Designing a nanobody against a YlxR domain-containing protein

The surface this nanobody covers on its target, a YlxR domain-containing protein from Chloroflexota, joins a helix face to neighbouring strands and loops and mixes hydrophobic side chains with polar ones.

Target sequence: MAAQKQSPRPRHVPQRMCVACRRTESKRQLVRLVRLADQSVVVDPSGKQAGRGAYLCAERPCWTNALKRGALERALRVELSAIDQQALQTIADQFPDAEPAVEAAMN

Starting binder sequence: EVQLVESGGGLVQPGRSLTLSCAASGFTFEDYWNGWYRQAPGKQRELVAAIYGAIINYADSVKGRFTISRDNAKNSIYLQMNSLRPEDTALYYCAALDVANGAKFYWGQGTQVTVSS

Numbering runs sequentially along each chain, without an antibody scheme. Initially, binder Trp33, Tyr37 and Phe105 meet target Gln94 on the helix, while binder Leu97, Val99 and Ala103 gather around target Ile91. Binder Tyr52 covers target Val43 and Pro45. All structures and binding changes here are computational predictions, not observations. Each mutant is built from and compared with the reference, the best design so far.

1. If we change Ala100 to Arg, predicted binding holds about steady. This CDR3 alanine only grazes target Val42, and arginine only grazes target Val42 and Val43, so the extra length and charge seem to find no partner. The reference stays.

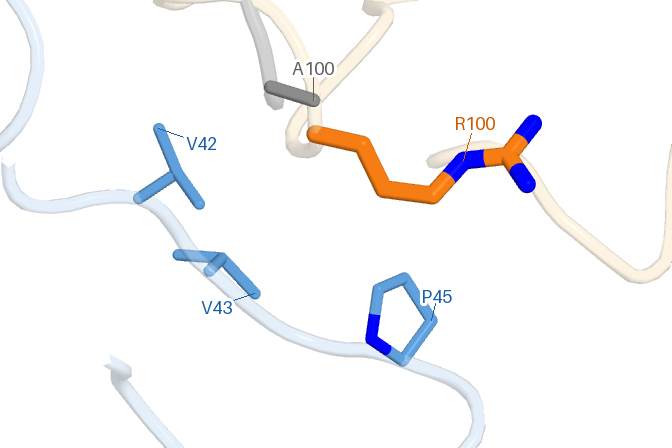
Ala100 to Arg, with the old side chain gray, the new one orange, and target Val42, Val43 and Pro45 blue. Throughout, dashed lines are the polar contacts of just the one model drawn; the text counts only contacts that most of the models share.

2. Carrying Ile56 to Val, the binder is essentially unchanged in modelled binding. Shortening this CDR2 residue removes a faint contact with target Gln29 that apparently matters little. We keep isoleucine.

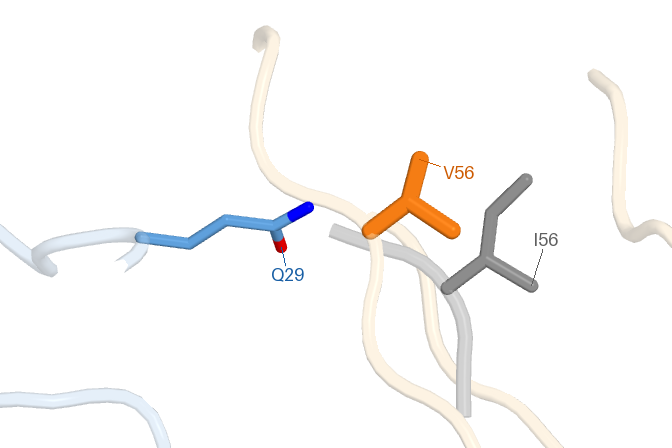
Ile56 to Val, beside target Gln29.

3. The predicted binding change for Ile55 to Asn is a decrease. In CDR2, isoleucine rests against target Gln29 and Val31. The mutant cannot be placed reliably, so we can only infer that a small amide replaces that nonpolar packing poorly.

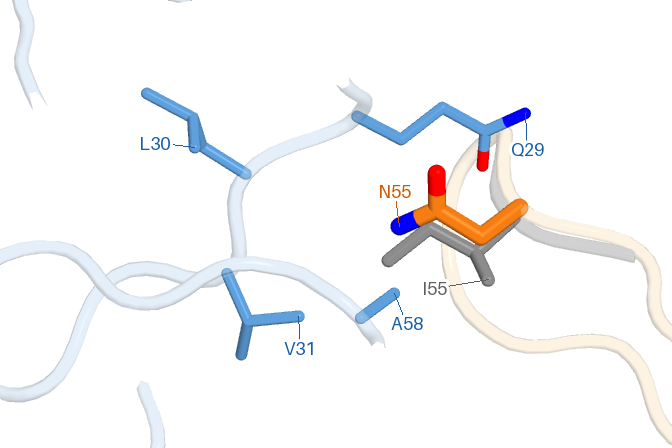
Ile55 to Asn, overlaid on the reference pose, with target Gln29 and Val31.

4. The mutant combining Trp33 to Thr, Tyr52 to Val and Leu97 to Trp is predicted to be the weaker binder. It removes rings from target Gln94, Val43 and Pro45 and enlarges the residue facing target Ile91. With all three CDRs altered and no dependable pose, no single substitution can be blamed.

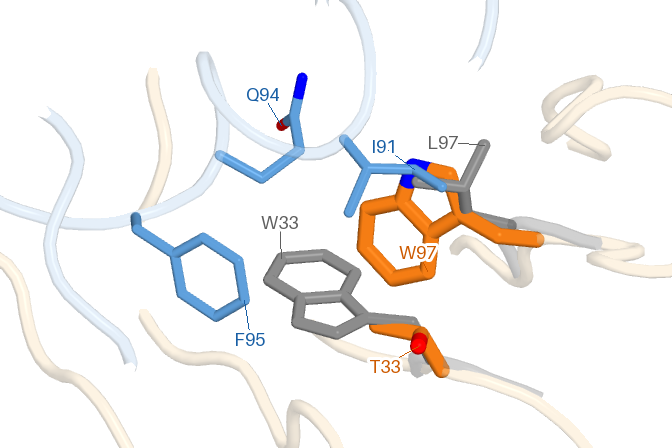
Leu97 to Trp and Trp33 to Thr, overlaid on the reference pose, with target Ile91, Gln94 and Phe95.

5. Introduce Ile55 to Gln and we get a decline in computed binding. Packing against target Gln29 and Val31 again gives way to an uncertain pose. Amides of both lengths fall short, suggesting that the site prefers a hydrophobic residue.

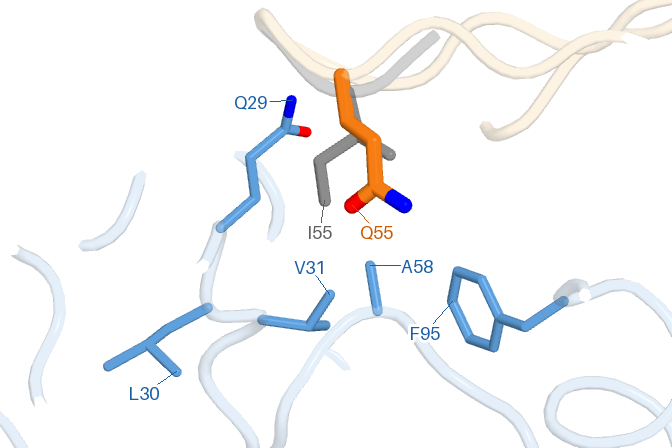
Ile55 to Gln, overlaid on the reference pose, with target Gln29 and Val31.

6. What Ala100 to Gln does to predicted binding is strengthen it. Where alanine brushed target Val42, glutamine hydrogen-bonds to the backbone of target Val43 and lies against target Pro45. This seems to outweigh the contacts that binder Tyr52 and Ile55 lose with target Val43 and Val31, respectively. The mutant becomes the reference.

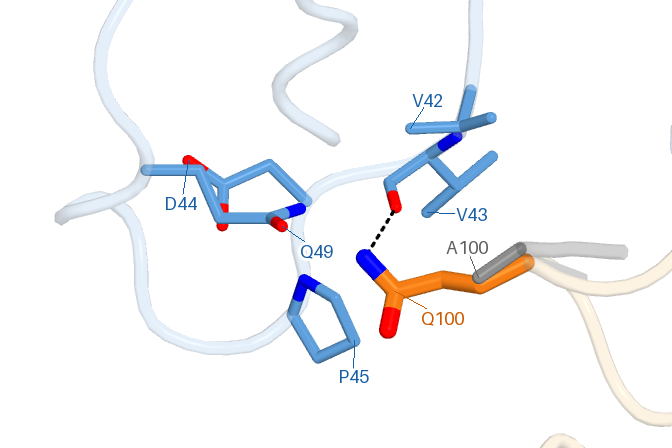
Ala100 to Gln, with target Val42, Val43, Pro45 and Gln49.

7. If we change Trp33 to Met, we see much tighter predicted binding. In the current reference, this CDR1 tryptophan contacts target Phe95. Methionine meets both target Gln94 and Phe95, and binder Ile55 now reaches that phenylalanine too. A flexible chain plausibly fits the end of the helix better than a rigid ring. Met33 joins the reference.

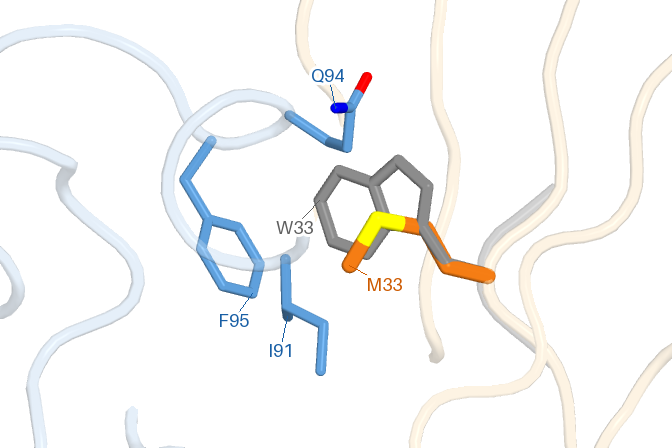
Trp33 to Met, with target Ile91, Gln94 and Phe95.

8. Carrying Tyr52 to Asn, the binder is greatly impaired in modelled binding. The CDR2 ring spans target Val31, Pro45 and Phe95, a hydrophobic patch that asparagine scarcely reaches. Nearby contacts shift too: binder Ile55 trades target Ala58 and Phe95 for Val31, and binder Asn57 loses its hydrogen bond. The ring probably helps seat the whole loop.

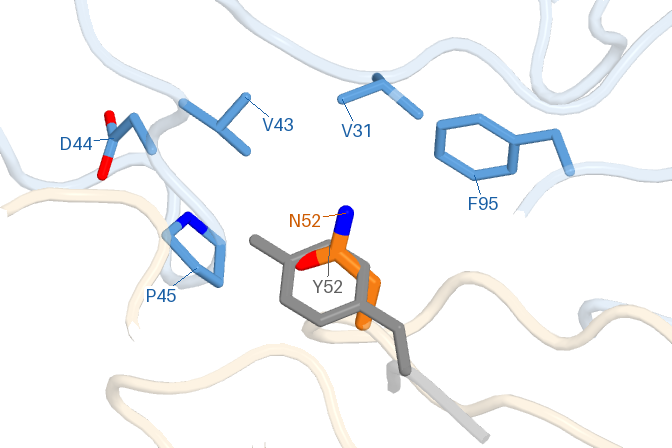
Tyr52 to Asn, with target Val31, Val43, Pro45 and Phe95.

9. For Phe29 to Val, Met33 to Phe and Gln100 to Ala together, the computed change is a decrease in binding. Binder position 29 makes no lasting contact either way, and position 33 still meets target Gln94 and Phe95. Alanine gives up glutamine's packing and its hydrogen bonds to target Val43 and, in this reference, Gln49. Mutant 6 suggests that this loss contributes, though the other substitutions may too.

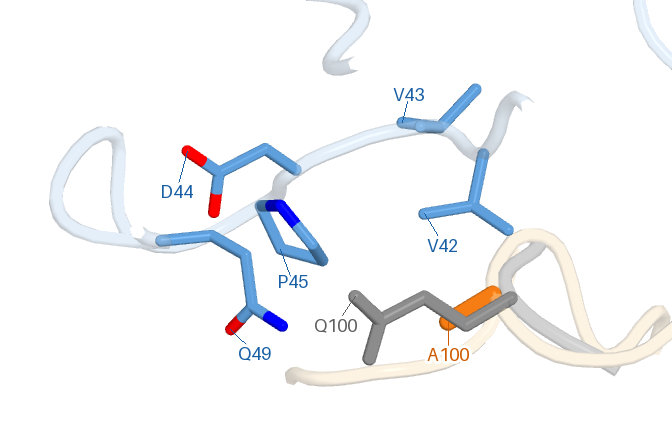
Gln100 to Ala, with target Val43, Pro45 and Gln49.

10. The mutant with Asn57 to Phe, Gln100 to Met and Ala103 to Thr is predicted to be by far the weaker binder. It removes the amides that bond to the target backbone at Gln94 and Val43, and enlarges an alanine lying against target Ala87, Thr90 and Ile91. No trustworthy pose emerges to separate these effects.

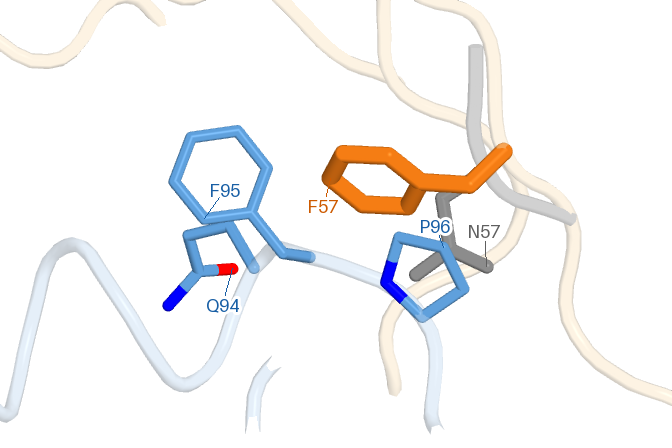
Asn57 to Phe, overlaid on the reference pose, with target Gln94, Phe95 and Pro96.

11. Introduce Met33 to Tyr and we get a steep decline in predicted binding. Methionine fits against target Gln94 and Phe95, whereas the mutant's placement is uncertain. As with tryptophan, a bulky ring seems less suited to this spot.

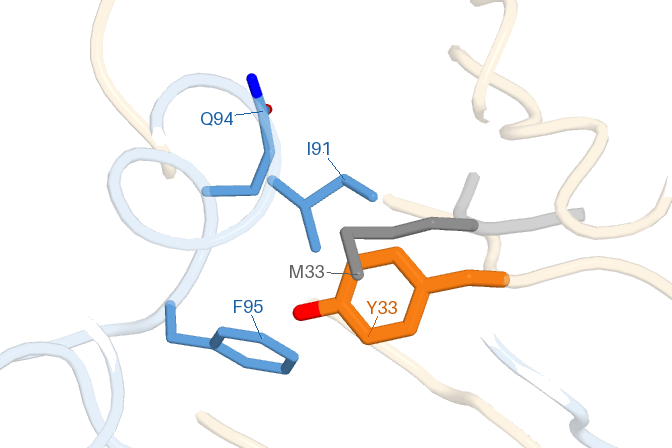
Met33 to Tyr, with target Ile91, Gln94 and Phe95.

12. What Ile55 to Leu does to modelled binding is weaken it. Leucine keeps the contact with target Ala58 but exchanges target Phe95 for Gln29. Since both side chains are hydrophobic and equal in size, branching probably matters as well.

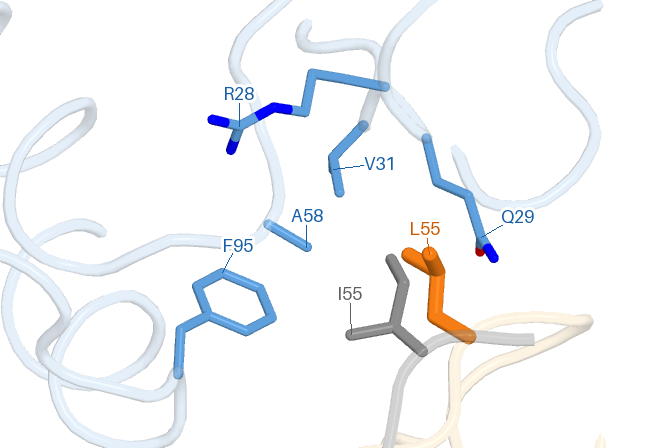
Ile55 to Leu, with target Gln29, Ala58 and Phe95.

13. If we change Gln100 to Leu, we see looser predicted binding. Leucine still touches target Pro45, but leaves target Val42 and cannot hydrogen-bond to target Val43 or Gln49. This supports the inference that glutamine's amide matters.

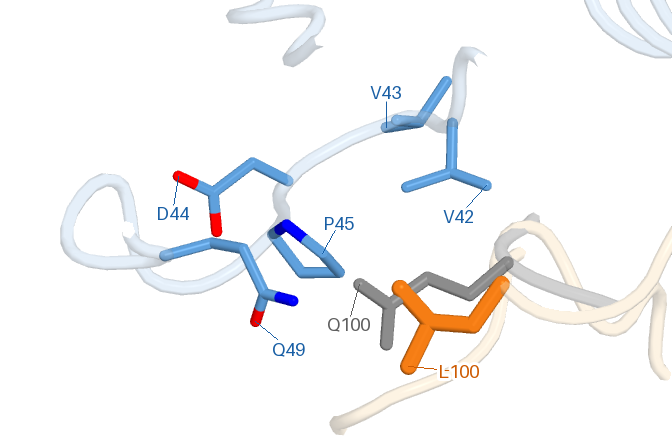
Gln100 to Leu, with target Val42, Val43, Pro45 and Gln49.

14. Carrying Asn57 to Arg, the binder is impaired in computed binding. This CDR2 asparagine bonds to the backbone of target Gln94 and touches target Pro96. Arginine lies along target Phe95 and Pro96, which apparently does not repay the lost bond.

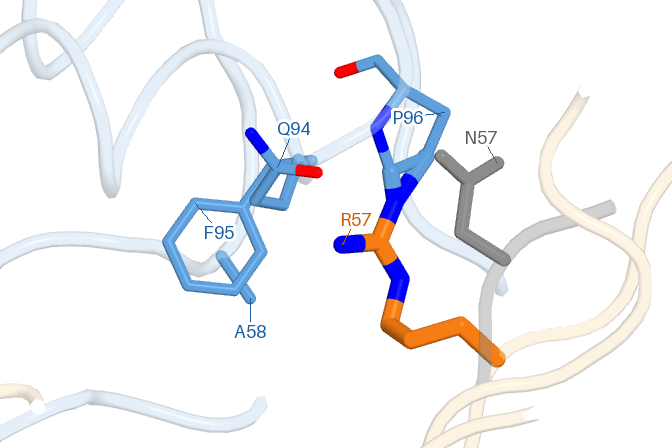
Asn57 to Arg, with target Gln94, Phe95 and Pro96.

15. The predicted binding change for Met33 to Glu, Ala50 to Asp and Tyr52 to Ser is a large decrease. Acids replace two residues near target Gln94, and the ring covering target Val31, Pro45 and Phe95 disappears. So much polarity may be costly to bury, but there is no reliable pose to confirm this.

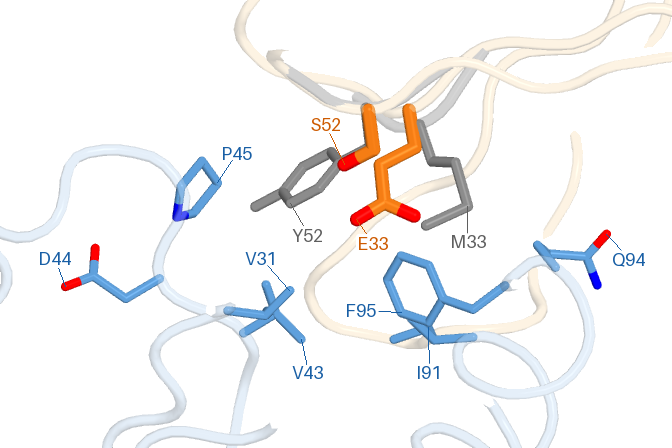
Tyr52 to Ser and Met33 to Glu, overlaid on the reference pose, with target Val31, Pro45, Gln94 and Phe95.

16. The Leu97 to Phe mutant is expected to be much the weaker binder. In CDR3, phenylalanine retains leucine's contact with target Ile91 and adds target Thr90, but binder Ala103 loses its hold on that isoleucine. The ring may wedge the loop away from the helix.

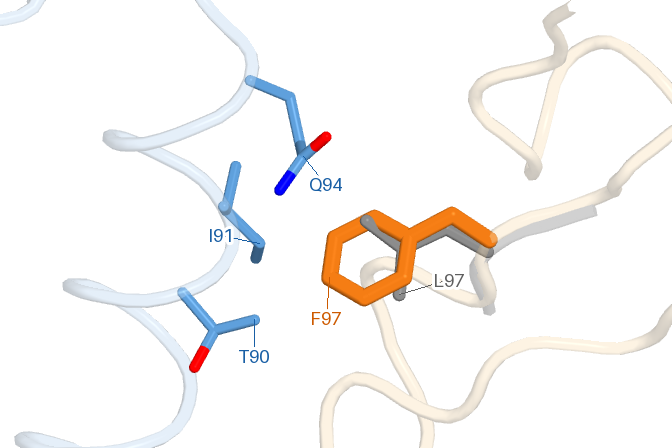
Leu97 to Phe, with target Thr90, Ile91 and Gln94.

17. Introduce Phe105 to Ser and we get a sharp decline in modelled binding. This CDR3 ring only skims target Thr90 and Gln94, and serine makes no persistent contact. Such light contacts do not explain so large a loss.

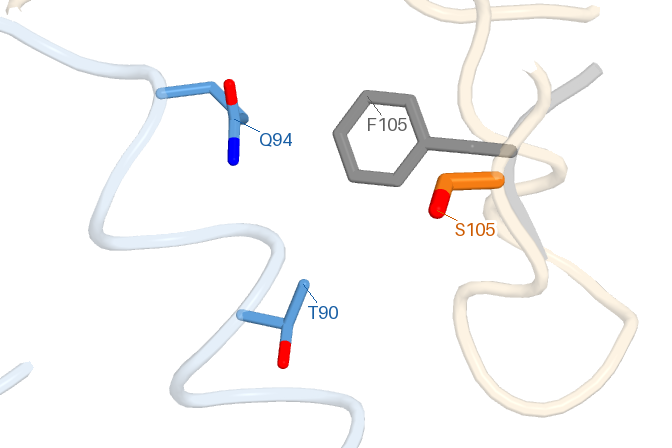
Phe105 to Ser, with target Thr90 and Gln94.

18. What Ala54 to Glu, Asn57 to Phe and Gly102 to Arg do to predicted binding is strengthen it. Binder position 54, previously without a steady partner, forms a salt bridge with target Arg28. Binder Phe57 exchanges a hydrogen bond for packing across target Gln94, Phe95 and Pro96. Binder Arg102 leans on target Ile83, where glycine only brushed target Ala87. Elsewhere, binder Val99 gains target Pro45, and binder Ile55 loses target Phe95. The credit belongs to the set, which enters the reference.

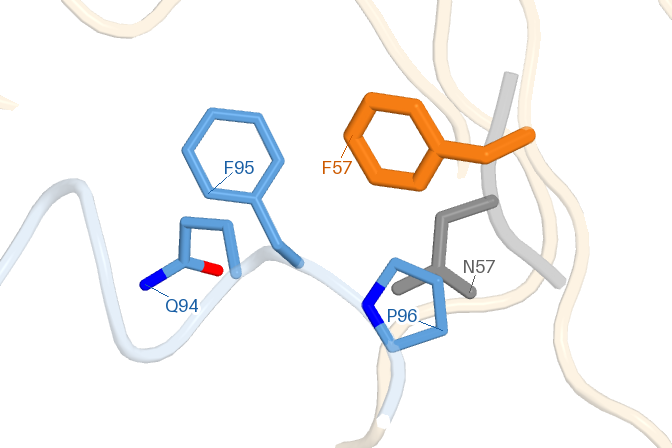
Asn57 to Phe, with target Gln94, Phe95 and Pro96.

19. If we change Val99 to Trp, we see far looser predicted binding. This CDR3 valine bridges target Val43, Pro45 and Ile91. Tryptophan swaps target Pro45 for Phe95, while binder Met33 loses target Phe95 and binder Gln100 loses target Pro45. The large ring probably crowds its neighbours, and we keep valine.

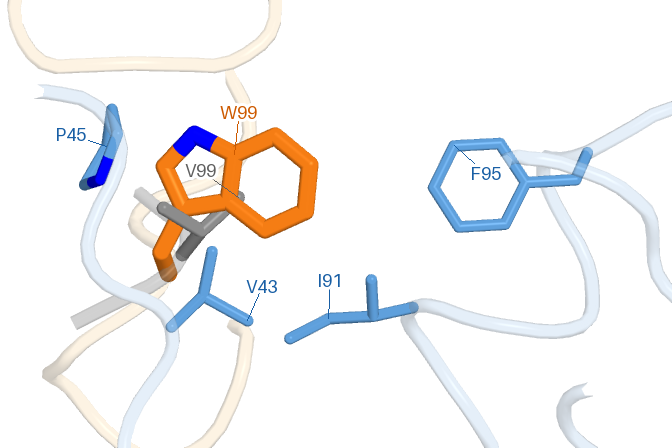
Val99 to Trp, with target Val43, Pro45, Ile91 and Phe95.

The best design is mutant 18, predicted to bind far better than the start. It carries Trp33 to Met, Ala54 to Glu, Asn57 to Phe, Ala100 to Gln and Gly102 to Arg.

Final binder sequence: EVQLVESGGGLVQPGRSLTLSCAASGFTFEDYMNGWYRQAPGKQRELVAAIYGEIIFYADSVKGRFTISRDNAKNSIYLQMNSLRPEDTALYYCAALDVQNRAKFYWGQGTQVTVSS

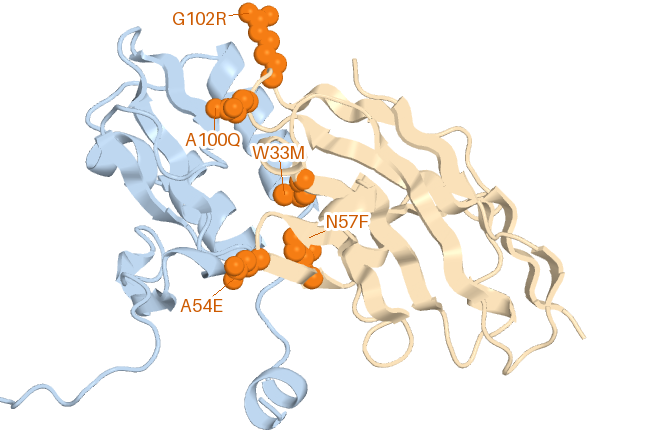
The final complex, with the target pale blue, the binder pale orange and side chains that differ from the start as orange spheres.

Against this target, the predictions favor modestly sized hydrophobic residues along the helix: binder Leu97, Val99 and Ala103 around target Ile91, and flexible binder Met33 against target Gln94 and Phe95. Binder Tyr37 hydrogen-bonds to that glutamine, with binder Phe105 alongside. In CDR2, they favor the ring of Tyr52 over target Val31, Val43 and Pro45, and isoleucine's particular shape at position 55. Binder position 100 does best with glutamine, whose amide reaches the backbone of target Val43. Binder Glu54, Phe57 and Arg102 are supported only as a group. The predictions argue against aromatic rings at binder positions 33, 97 and 99, small polar residues at 52 and 105, and amides at 55.